The target is a DUF1488 family protein from the bacterial family Burkholderiaceae. Its binding site spreads over helices, strands and loops, and combines exposed hydrophobic side chains with many acidic ones. The binder is a nanobody, which meets this surface mainly through its three variable loops, CDR1, CDR2 and CDR3.

Target sequence: MIMFDGVIVAAEWFDEKRYGEYRGNGMTPQQAQAWVNAVELTEIFQGISLEKAKEFAYFIARLWDEAIKQNFPDEVTRASVVLEADLGEVFVTIGEFSD

Starting nanobody: QVQLQESGGGLVQPGGSLRLSCAASGFTSSISFLNWVRQAPGEGREWVSSITVSGGYTYYADSVKGRFTIARDNVKNTLYLLMDSLKSDDTAVYYCARSAPLVYDDLSGVKSWGQGTQVTVSS

Co-folded model of the target and the binder:
Amino acid sequence: MIMFDGVIVAAEWFDEKRYGEYRGNGMTPQQAQAWVNAVELTEIFQGISLEKAKEFAYFIARLWDEAIKQNFPDEVTRASVVLEADLGEVFVTIGEFSD
Amino acid sequence: QVQLQESGGGLVQPGGSLRLSCAASGFTSSISFLNWVRQAPGEGREWVSSITVSGGYTYYADSVKGRFTIARDNVKNTLYLLMDSLKSDDTAVYYCARSAPLVYDDLSGVKSWGQGTQVTVSS
Repeated sequence: MIMFDGVIVAAEWFDEKRYGEYRGNGMTPQQAQAWVNAVELTEIFQGISLEKAKEFAYFIARLWDEAIKQNFPDEVTRASVVLEADLGEVFVTIGEFSD
Repeated sequence: QVQLQESGGGLVQPGGSLRLSCAASGFTSSISFLNWVRQAPGEGREWVSSITVSGGYTYYADSVKGRFTIARDNVKNTLYLLMDSLKSDDTAVYYCARSAPLVYDDLSGVKSWGQGTQVTVSS
């Protein structure tokens, strides 16, 4: 995890070009953070059950929250789990989607 | 189930305009992109434009910037593509598509496809 543009991004997955495209199109850093950090567990682990994907997503979110607390103690940002259960889609990100 | 149904295609002269519609339902996630993708005869599929379900942020291929407009009616759950200044190169089957938070110009992330609507630009 690193600090970029005042927000936490997952260094292993961070696509700076895509972040810049989100920002250039009017997203705030907080909005772009959630989009650029998002990982779909049901895409990565094809065939995983929805229940197991949810358990894994919450486990990853807790690991990320602990890493955030350790590396960025002044930040209030946390990991989030996003569910589209009717479609069998499970995501984890750093930050939260907002309208 | 995600349901995507395009309409509004047809025959138009060069310089003309069309509006495509896509009835898009069966999902509630705010992290989706809705996309227009086209396929010309004998060609692969080409990304045209995208809009985020949350926030309504729009993206365009360079080949259509300034001529095409993507829009979404959240009340009707309808995606639009307003096409102006049409050229013969715009002749294609146009597909409505849903993708999750992946590269918007990379079709490997498409989760659901519509059936397509034919647009023909010919004098």

All structures and binding effects described here are computed rather than measured, and may be mistaken. Each variant is made from the current lead, initially the starting nanobody, and compared with it.

The first variant carries R98K. Binder Arg98, in CDR3, forms a salt bridge with target Glu89. R98K is likely a setback, and arginine stays. The variant cannot be placed on the target with confidence, so its contacts are unknown. Since the charge is unchanged, the reach or forked hydrogen-bonding geometry of arginine may matter.

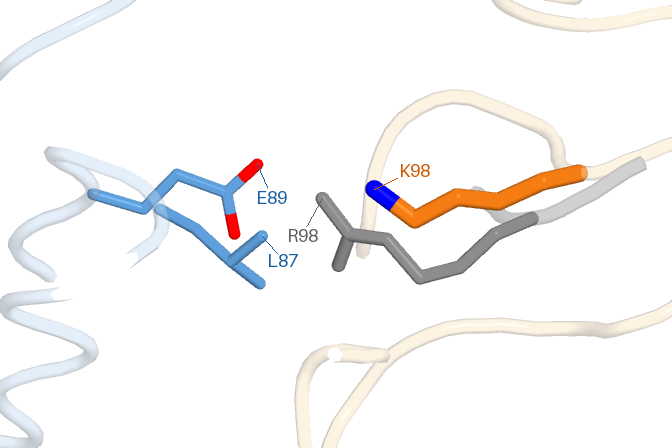
R98K beside target Leu87 and Glu89, with the old side chain in gray, the new one in orange and target residues in blue. Throughout, dashed lines are the polar contacts of just the one model drawn; the discussion ignores those that don't recur across predictions.

F27V shrinks a CDR1 phenylalanine that only grazes target Glu84 and Leu87. In this binder, the substitution does not appreciably alter predicted binding, and it is not kept. Valine rests against target Asp86, while contacts elsewhere with target Ala38, Val82 and Asp99 disappear. An aromatic ring seems dispensable here.

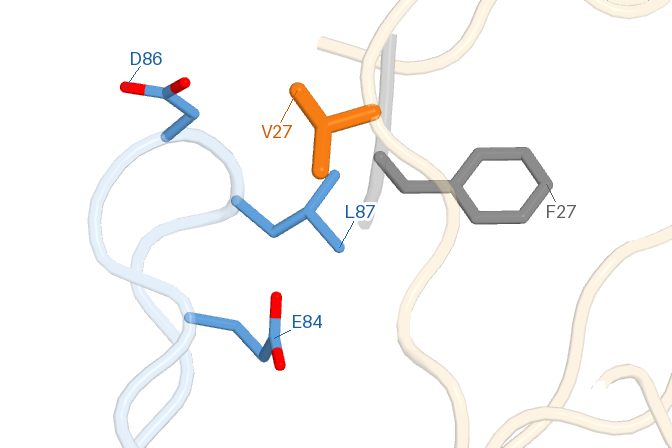
F27V with target Glu84, Asp86 and Leu87.

S29G and Y57H come together. In CDR1, Ser29 lies against target Glu84 and hydrogen-bonds to it through the backbone. In CDR2, Tyr57 covers target Gly26 and Met27 and hydrogen-bonds to Gln31. From what the model says, the pair likely enhances binding, and this variant becomes the current lead. Histidine keeps the packing and trades the Gln31 bond for one to the backbone of target Asn25, although binder Thr58 loses its own bond to that residue. Glycine makes little contact. The smaller ring may fit the target loop better, or glycine may let CDR1 relax, but the two effects cannot be separated.

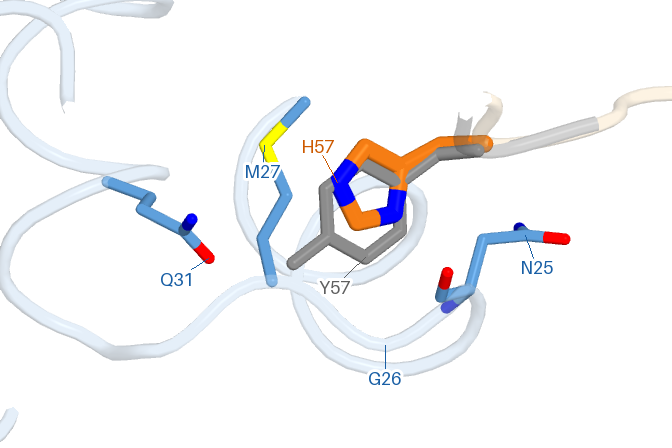
Y57H with target Asn25, Gly26, Met27 and Gln31.

The next variant combines I31M and L102W. Ile31 of CDR1 sits against target Val82, Phe91 and Phe97, while Leu102 of CDR3 only brushes target Arg18, Tyr22, Trp35 and Ala38. With both substitutions, predicted binding stays put, and neither is retained. Methionine touches the same three hydrophobic residues, and tryptophan lies against target Arg18 and hydrogen-bonds to the backbone of Trp35. The site apparently accommodates both without net benefit, though opposing effects could be cancelling.

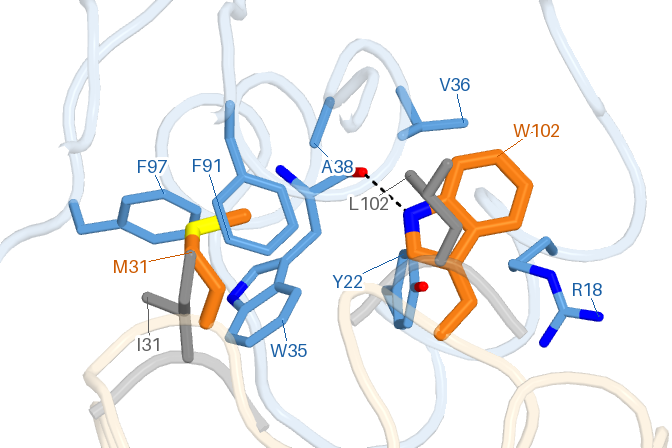
I31M and L102W with target Arg18, Tyr22, Trp35, Val36, Ala38, Phe91 and Phe97.

F27Y adds a hydroxyl to binder Phe27, which in the current lead leans on target Leu87. The substitution produces about equivalent binding in the model, so phenylalanine remains. Tyrosine keeps the Leu87 contact and also meets target Glu84, forming a hydrogen bond. Such a bond may gain little because both partners must give up bonds to water to make it.

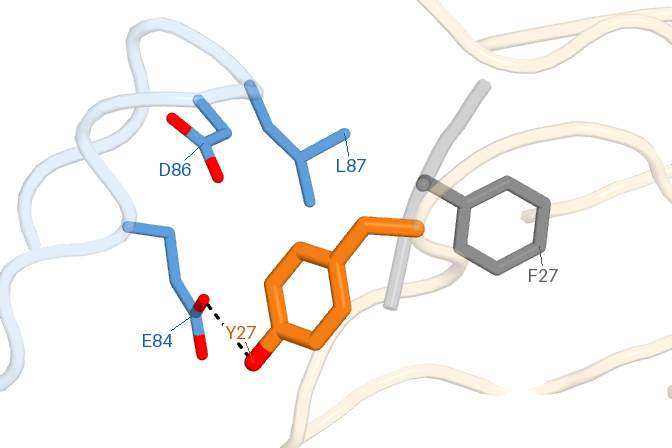
F27Y with target Glu84, Asp86 and Leu87.

Y104K replaces a CDR3 tyrosine that lies against target Arg18 and hydrogen-bonds to both Arg18 and Glu21. If this substitution is made, binding is likely to be better, and it joins the current lead. Lysine runs alongside target Glu21 and forms a salt bridge with it, while binder Leu102 now packs against target Arg18. The likely explanation is that the glutamate receives a complementary charge and the arginine still has a packing partner.

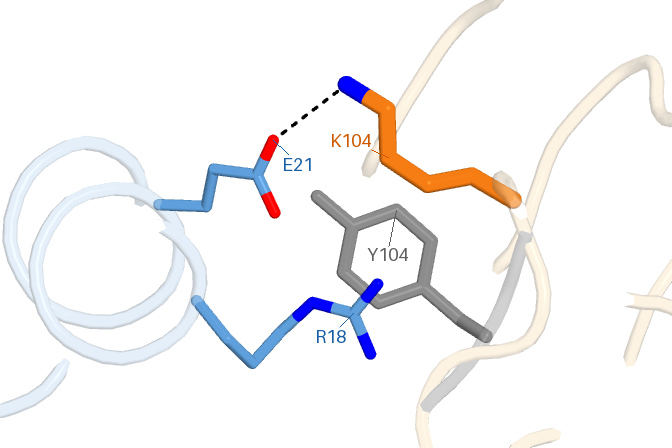
Y104K with target Arg18 and Glu21, the old binder superimposed on the new pose.

H57Y and T58S alter adjacent CDR2 residues. His57 covers target Gly26 and Met27, and Thr58 scarcely reaches target Asn25. The pair is likely a setback and is dropped. Tyrosine regains its hydrogen bond to target Gln31, and the serine backbone bonds to Asn25. These added contacts do not explain the decline, which could come from either substitution.

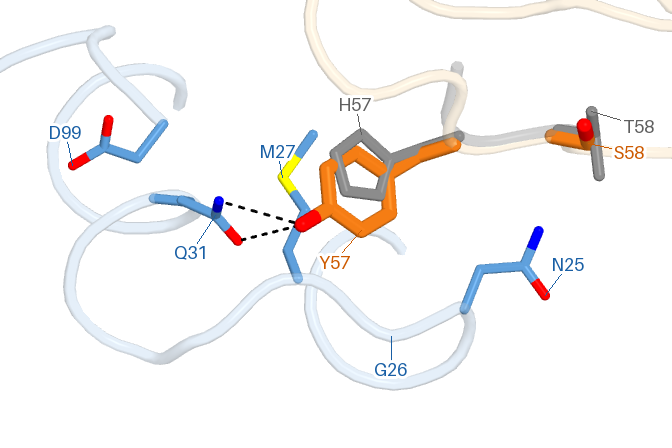
H57Y and T58S with target Asn25, Gly26, Met27, Gln31 and Asp99.

G29S and H57Y restore two starting residues. Binder Gly29 lies at the fringe of target Glu84 and Leu87, and binder His57 rests on target Gly26 and Met27. In this binder, the pair sharply reduces predicted binding, and the current lead stands. Serine does not recover its original bond to Glu84, tyrosine adds packing against target Gln31, and binder Lys104 loses its packing against target Glu21. The result supports the value of Gly29 and His57 together, without showing which matters more.

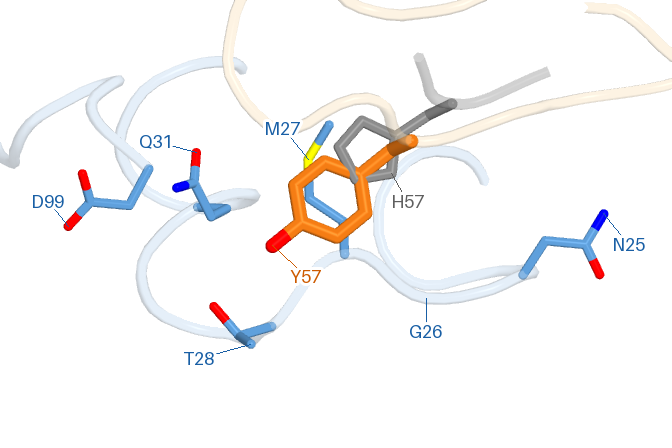
H57Y with target Asn25, Gly26, Met27, Thr28, Gln31 and Asp99.

A100V enlarges a CDR3 alanine that touches target Phe91. According to the model, it likely diminishes binding, so alanine stays. Valine still meets Phe91 but finds no new partner, and binder Arg98 loses contact with target Leu87. The space may suit a single methyl group, with a branched side chain nudging its neighbors out of place.

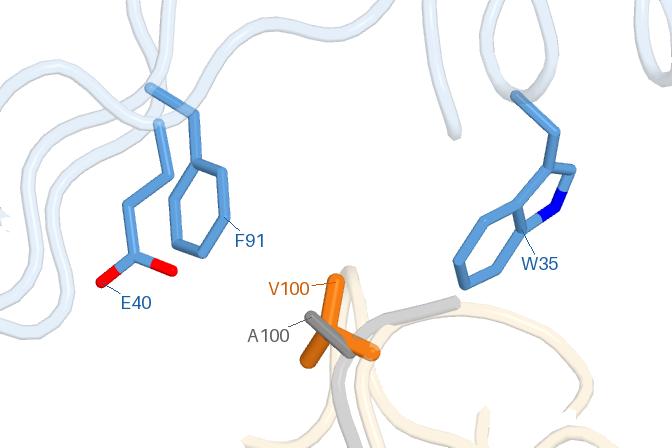
A100V with target Trp35, Glu40 and Phe91.

H57L is paired with D105Q. Binder His57 contacts target Gly26 and Met27, while Asp105 of CDR3 forms a salt bridge with target Arg18 and sits near the like charge of Glu21. With these substitutions, computed binding goes down steeply, and both are discarded. Leucine retains only the Met27 contact, glutamine finds no stable partner, and binder Leu102 no longer packs against Arg18. Losing the salt bridge plausibly costs more than relieving the repulsion returns, although the leucine at position 57 may share the blame.

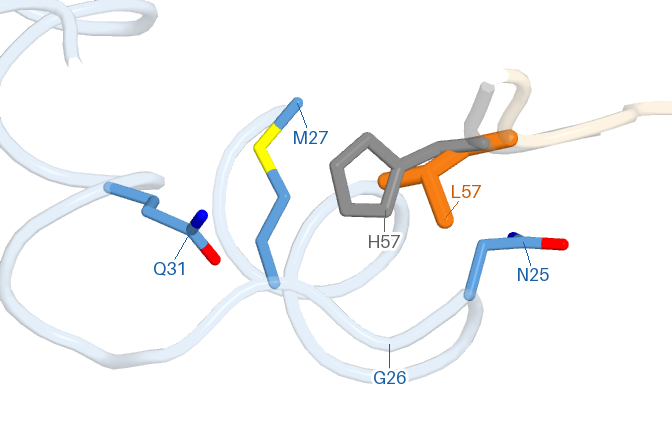
H57L with target Asn25, Gly26, Met27 and Gln31.

Y59M replaces a CDR2 ring that lies against target Tyr22 and Asn25. Compared with the current lead, it produces looser predicted binding and is not kept. Methionine touches the same two residues, and binder His57 gains a bond to target Gln31. In CDR3, however, Asp105 loses its bridge to target Arg18, and Arg98 its contact with target Leu87. The rigid ring may help set the nanobody's orientation in a way that a flexible chain cannot.

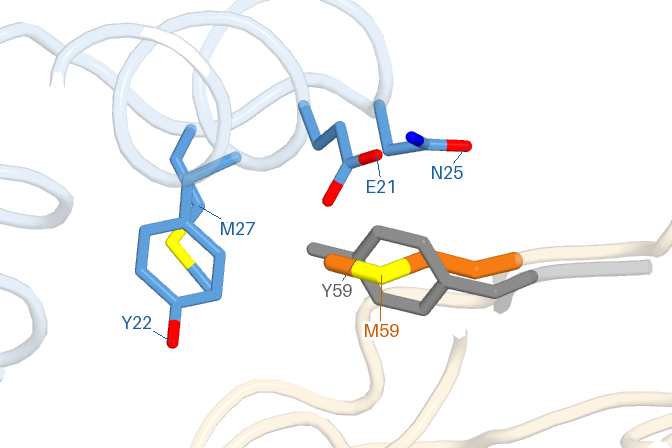
Y59M with target Glu21, Tyr22, Asn25 and Met27.

Another variant carries S30G and T52K. Ser30 of CDR1 hydrogen-bonds to target Glu84 through both backbone and side chain, and Thr52 of CDR2 just skims target Met27. If both are replaced, binding is likely to be much poorer, so the current lead is unchanged. Glycine loses the Glu84 bonds. Lysine packs against target Met27 and Trp35 and bridges to Asp99, but binder Asp105 switches from target Arg18 to Lys17, and binder Lys111 loses target Glu43. The new ion pairs apparently fail to repay the disruption, whichever substitution causes it.

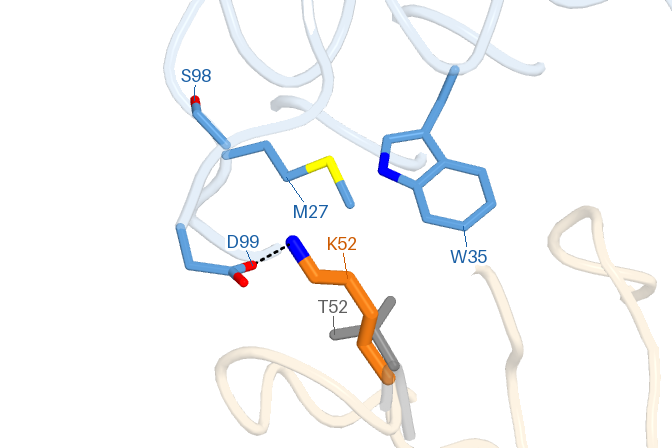
T52K with target Met27, Trp35, Ser98 and Asp99.

I31P comes with H57Y. Binder Ile31 now nestles among target Trp35, Val82, Phe91 and Phe97, with a backbone bond to Glu84, while binder His57 covers target Gly26 and Met27. The combination is likely a major setback and is set aside. Proline keeps the three aromatic contacts but loses Val82 and, having no amide hydrogen to donate, the Glu84 bond. Tyrosine again reaches target Gln31. Proline is a reasonable suspect, but H57Y also appears in earlier weakened variants.

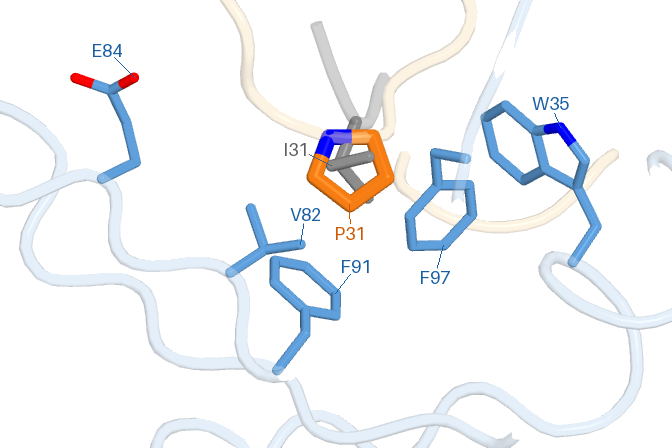
I31P with target Trp35, Val82, Glu84, Phe91 and Phe97.

I31N changes that same isoleucine alone, with its four hydrophobic partners and its backbone bond. In this binder, it greatly reduces modelled binding and is rejected. Asparagine hydrogen-bonds to target Glu84 but leaves Trp35 and Phe91. The nanobody shifts on the target, separating binder Ala100 from target Phe91 and breaking the backbone bond between binder Leu102 and target Arg18. A nonpolar side chain at position 31 probably anchors the binder on a patch that offers an amide little compensation for shedding water.

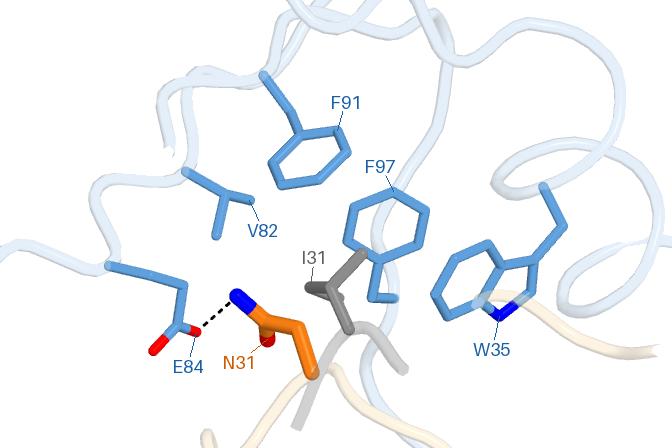
I31N with target Trp35, Val82, Glu84, Phe91 and Phe97.

S30R and I31V change CDR1 neighbors. Both original residues hydrogen-bond to target Glu84, and Ile31 also occupies the hydrophobic patch. From what the model says, the pair likely enhances binding, and both enter the current lead. Valine keeps all four hydrophobic partners, though not the backbone bond. Arginine holds Glu84 through its backbone only, with no salt bridge. Elsewhere, binder Ser54 gains a bond to target Asp99, and binder Lys111 packs against target Glu89. A positive charge may suit these acidic surroundings, or valine may seat more comfortably, but neither is tested alone.

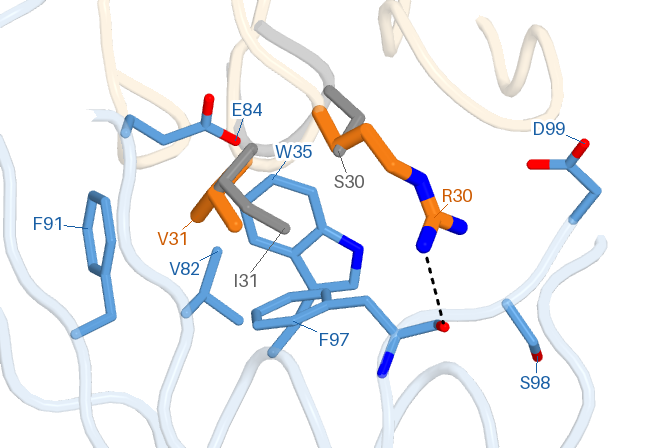
I31V and S30R with target Trp35, Val82, Glu84, Phe91, Phe97, Ser98 and Asp99.

R30F and D105Y exchange two charges for aromatic rings. Binder Arg30 has its backbone bond to target Glu84, and binder Asp105 pairs with target Arg18 near Glu21. With these substitutions, predicted binding goes down, and neither is adopted. Phenylalanine keeps the backbone bond and reaches target Phe97, while tyrosine lies against target Lys17 and Glu21 and hydrogen-bonds to the latter. The extra packing seems insufficient to replace the Arg18 bridge, the charge at position 30, or both.

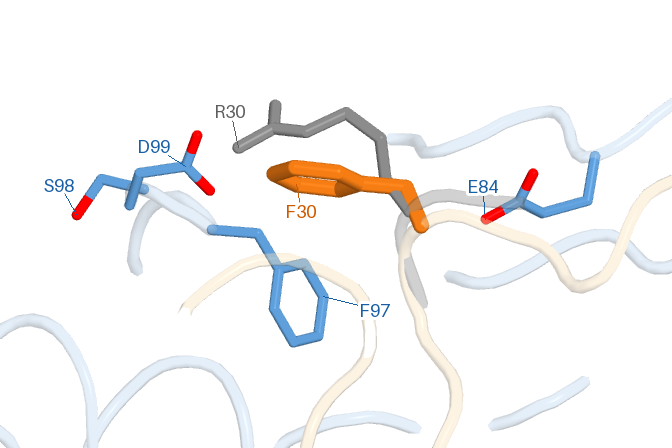
R30F with target Glu84, Phe97, Ser98 and Asp99.

F27K and F33V replace two CDR1 rings. Phe27 now rests on target Glu84, Asp86 and Leu87, and binder Phe33 on target Trp35. Against the current lead, the pair produces far looser computed binding and is dropped. Lysine bridges to Asp86 but gives up the packing. Valine still touches Trp35, yet binder Val31 loses that contact, and binder Asp105 parts from target Arg18. Because position 27 tolerated valine earlier, reduced coverage of Trp35 is a plausible cause, though the lysine may also contribute.

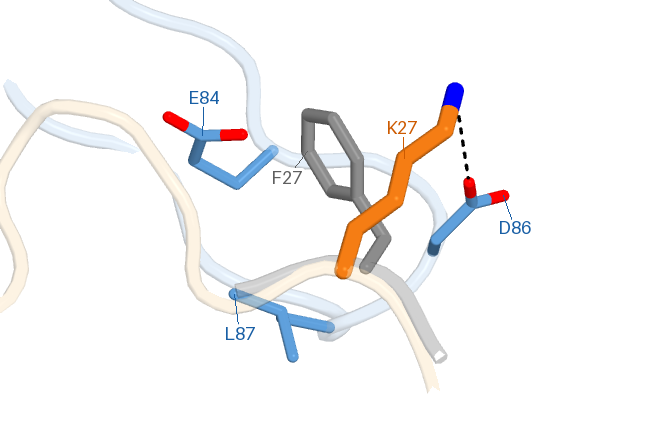
F27K with target Glu84, Asp86 and Leu87.

L102I swaps a CDR3 leucine for its isomer. Leu102 lies against target Arg18 and Tyr22, and its backbone hydrogen-bonds to Arg18. If L102I is made, binding is likely to be much poorer, so leucine stays. Isoleucine touches both residues, but its backbone bond moves to Tyr22, and binder Lys104 and Asp105 lose their salt bridges to target Glu21 and Arg18. Since the bulkier tryptophan was tolerated in an earlier pair, the likelier problem is branching next to the backbone, which may reshape the loop.

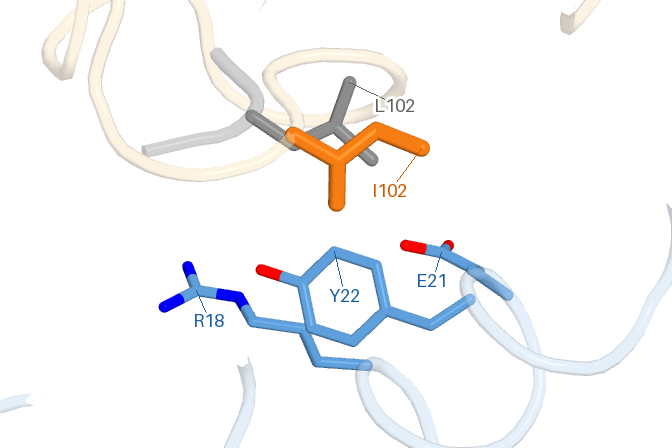
L102I with target Arg18, Glu21 and Tyr22.

The best design overall carries S29G, S30R, I31V, Y57H and Y104K. It is predicted to bind far better than the starting nanobody, and its interface is modelled with confidence.

Final nanobody: QVQLQESGGGLVQPGGSLRLSCAASGFTGRVSFLNWVRQAPGEGREWVSSITVSGGHTYYADSVKGRFTIARDNVKNTLYLLMDSLKSDDTAVYYCARSAPLVKDDLSGVKSWGQGTQVTVSS

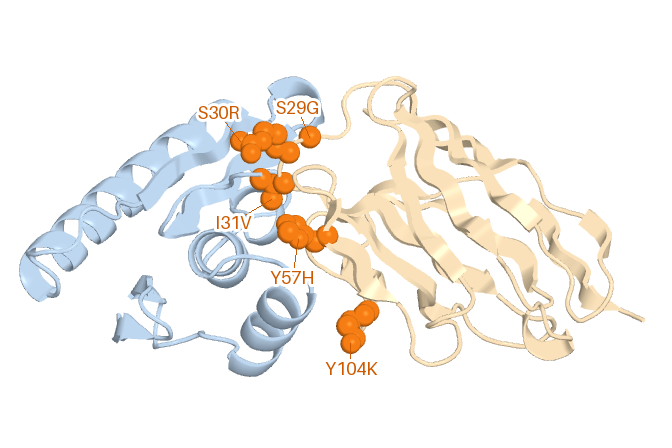
The whole final complex, with the target in pale blue, the binder in pale orange and the side chains that differ from the start as orange spheres.

Against this target, the predictions favor a hydrophobic center flanked by matched charges. Binder position 31 needs a nonpolar side chain, such as valine or isoleucine, against target Trp35, Val82, Phe91 and Phe97. It is supported by a small alanine at 100 and probably by the ring at 33. In CDR3, the favored arrangement pairs Arg98 with target Glu89, Lys104 with target Glu21 and Asp105 with target Arg18, with leucine at 102 apparently keeping the last two pairs aligned. Binder Lys111 bridges to target Glu40 and Glu89, although it is never varied.

Elsewhere in the binder, the predictions favor Tyr59, Gly29 together with His57, and Arg30 together with Val31, while position 27 accepts phenylalanine, tyrosine or valine. They disfavor asparagine and possibly proline at 31, branching next to the backbone at 100 or 102, and lysine at 98. They also argue against buying new contacts at the expense of the salt bridge between binder Asp105 and target Arg18, since every variant seen to lose it is predicted to bind more weakly.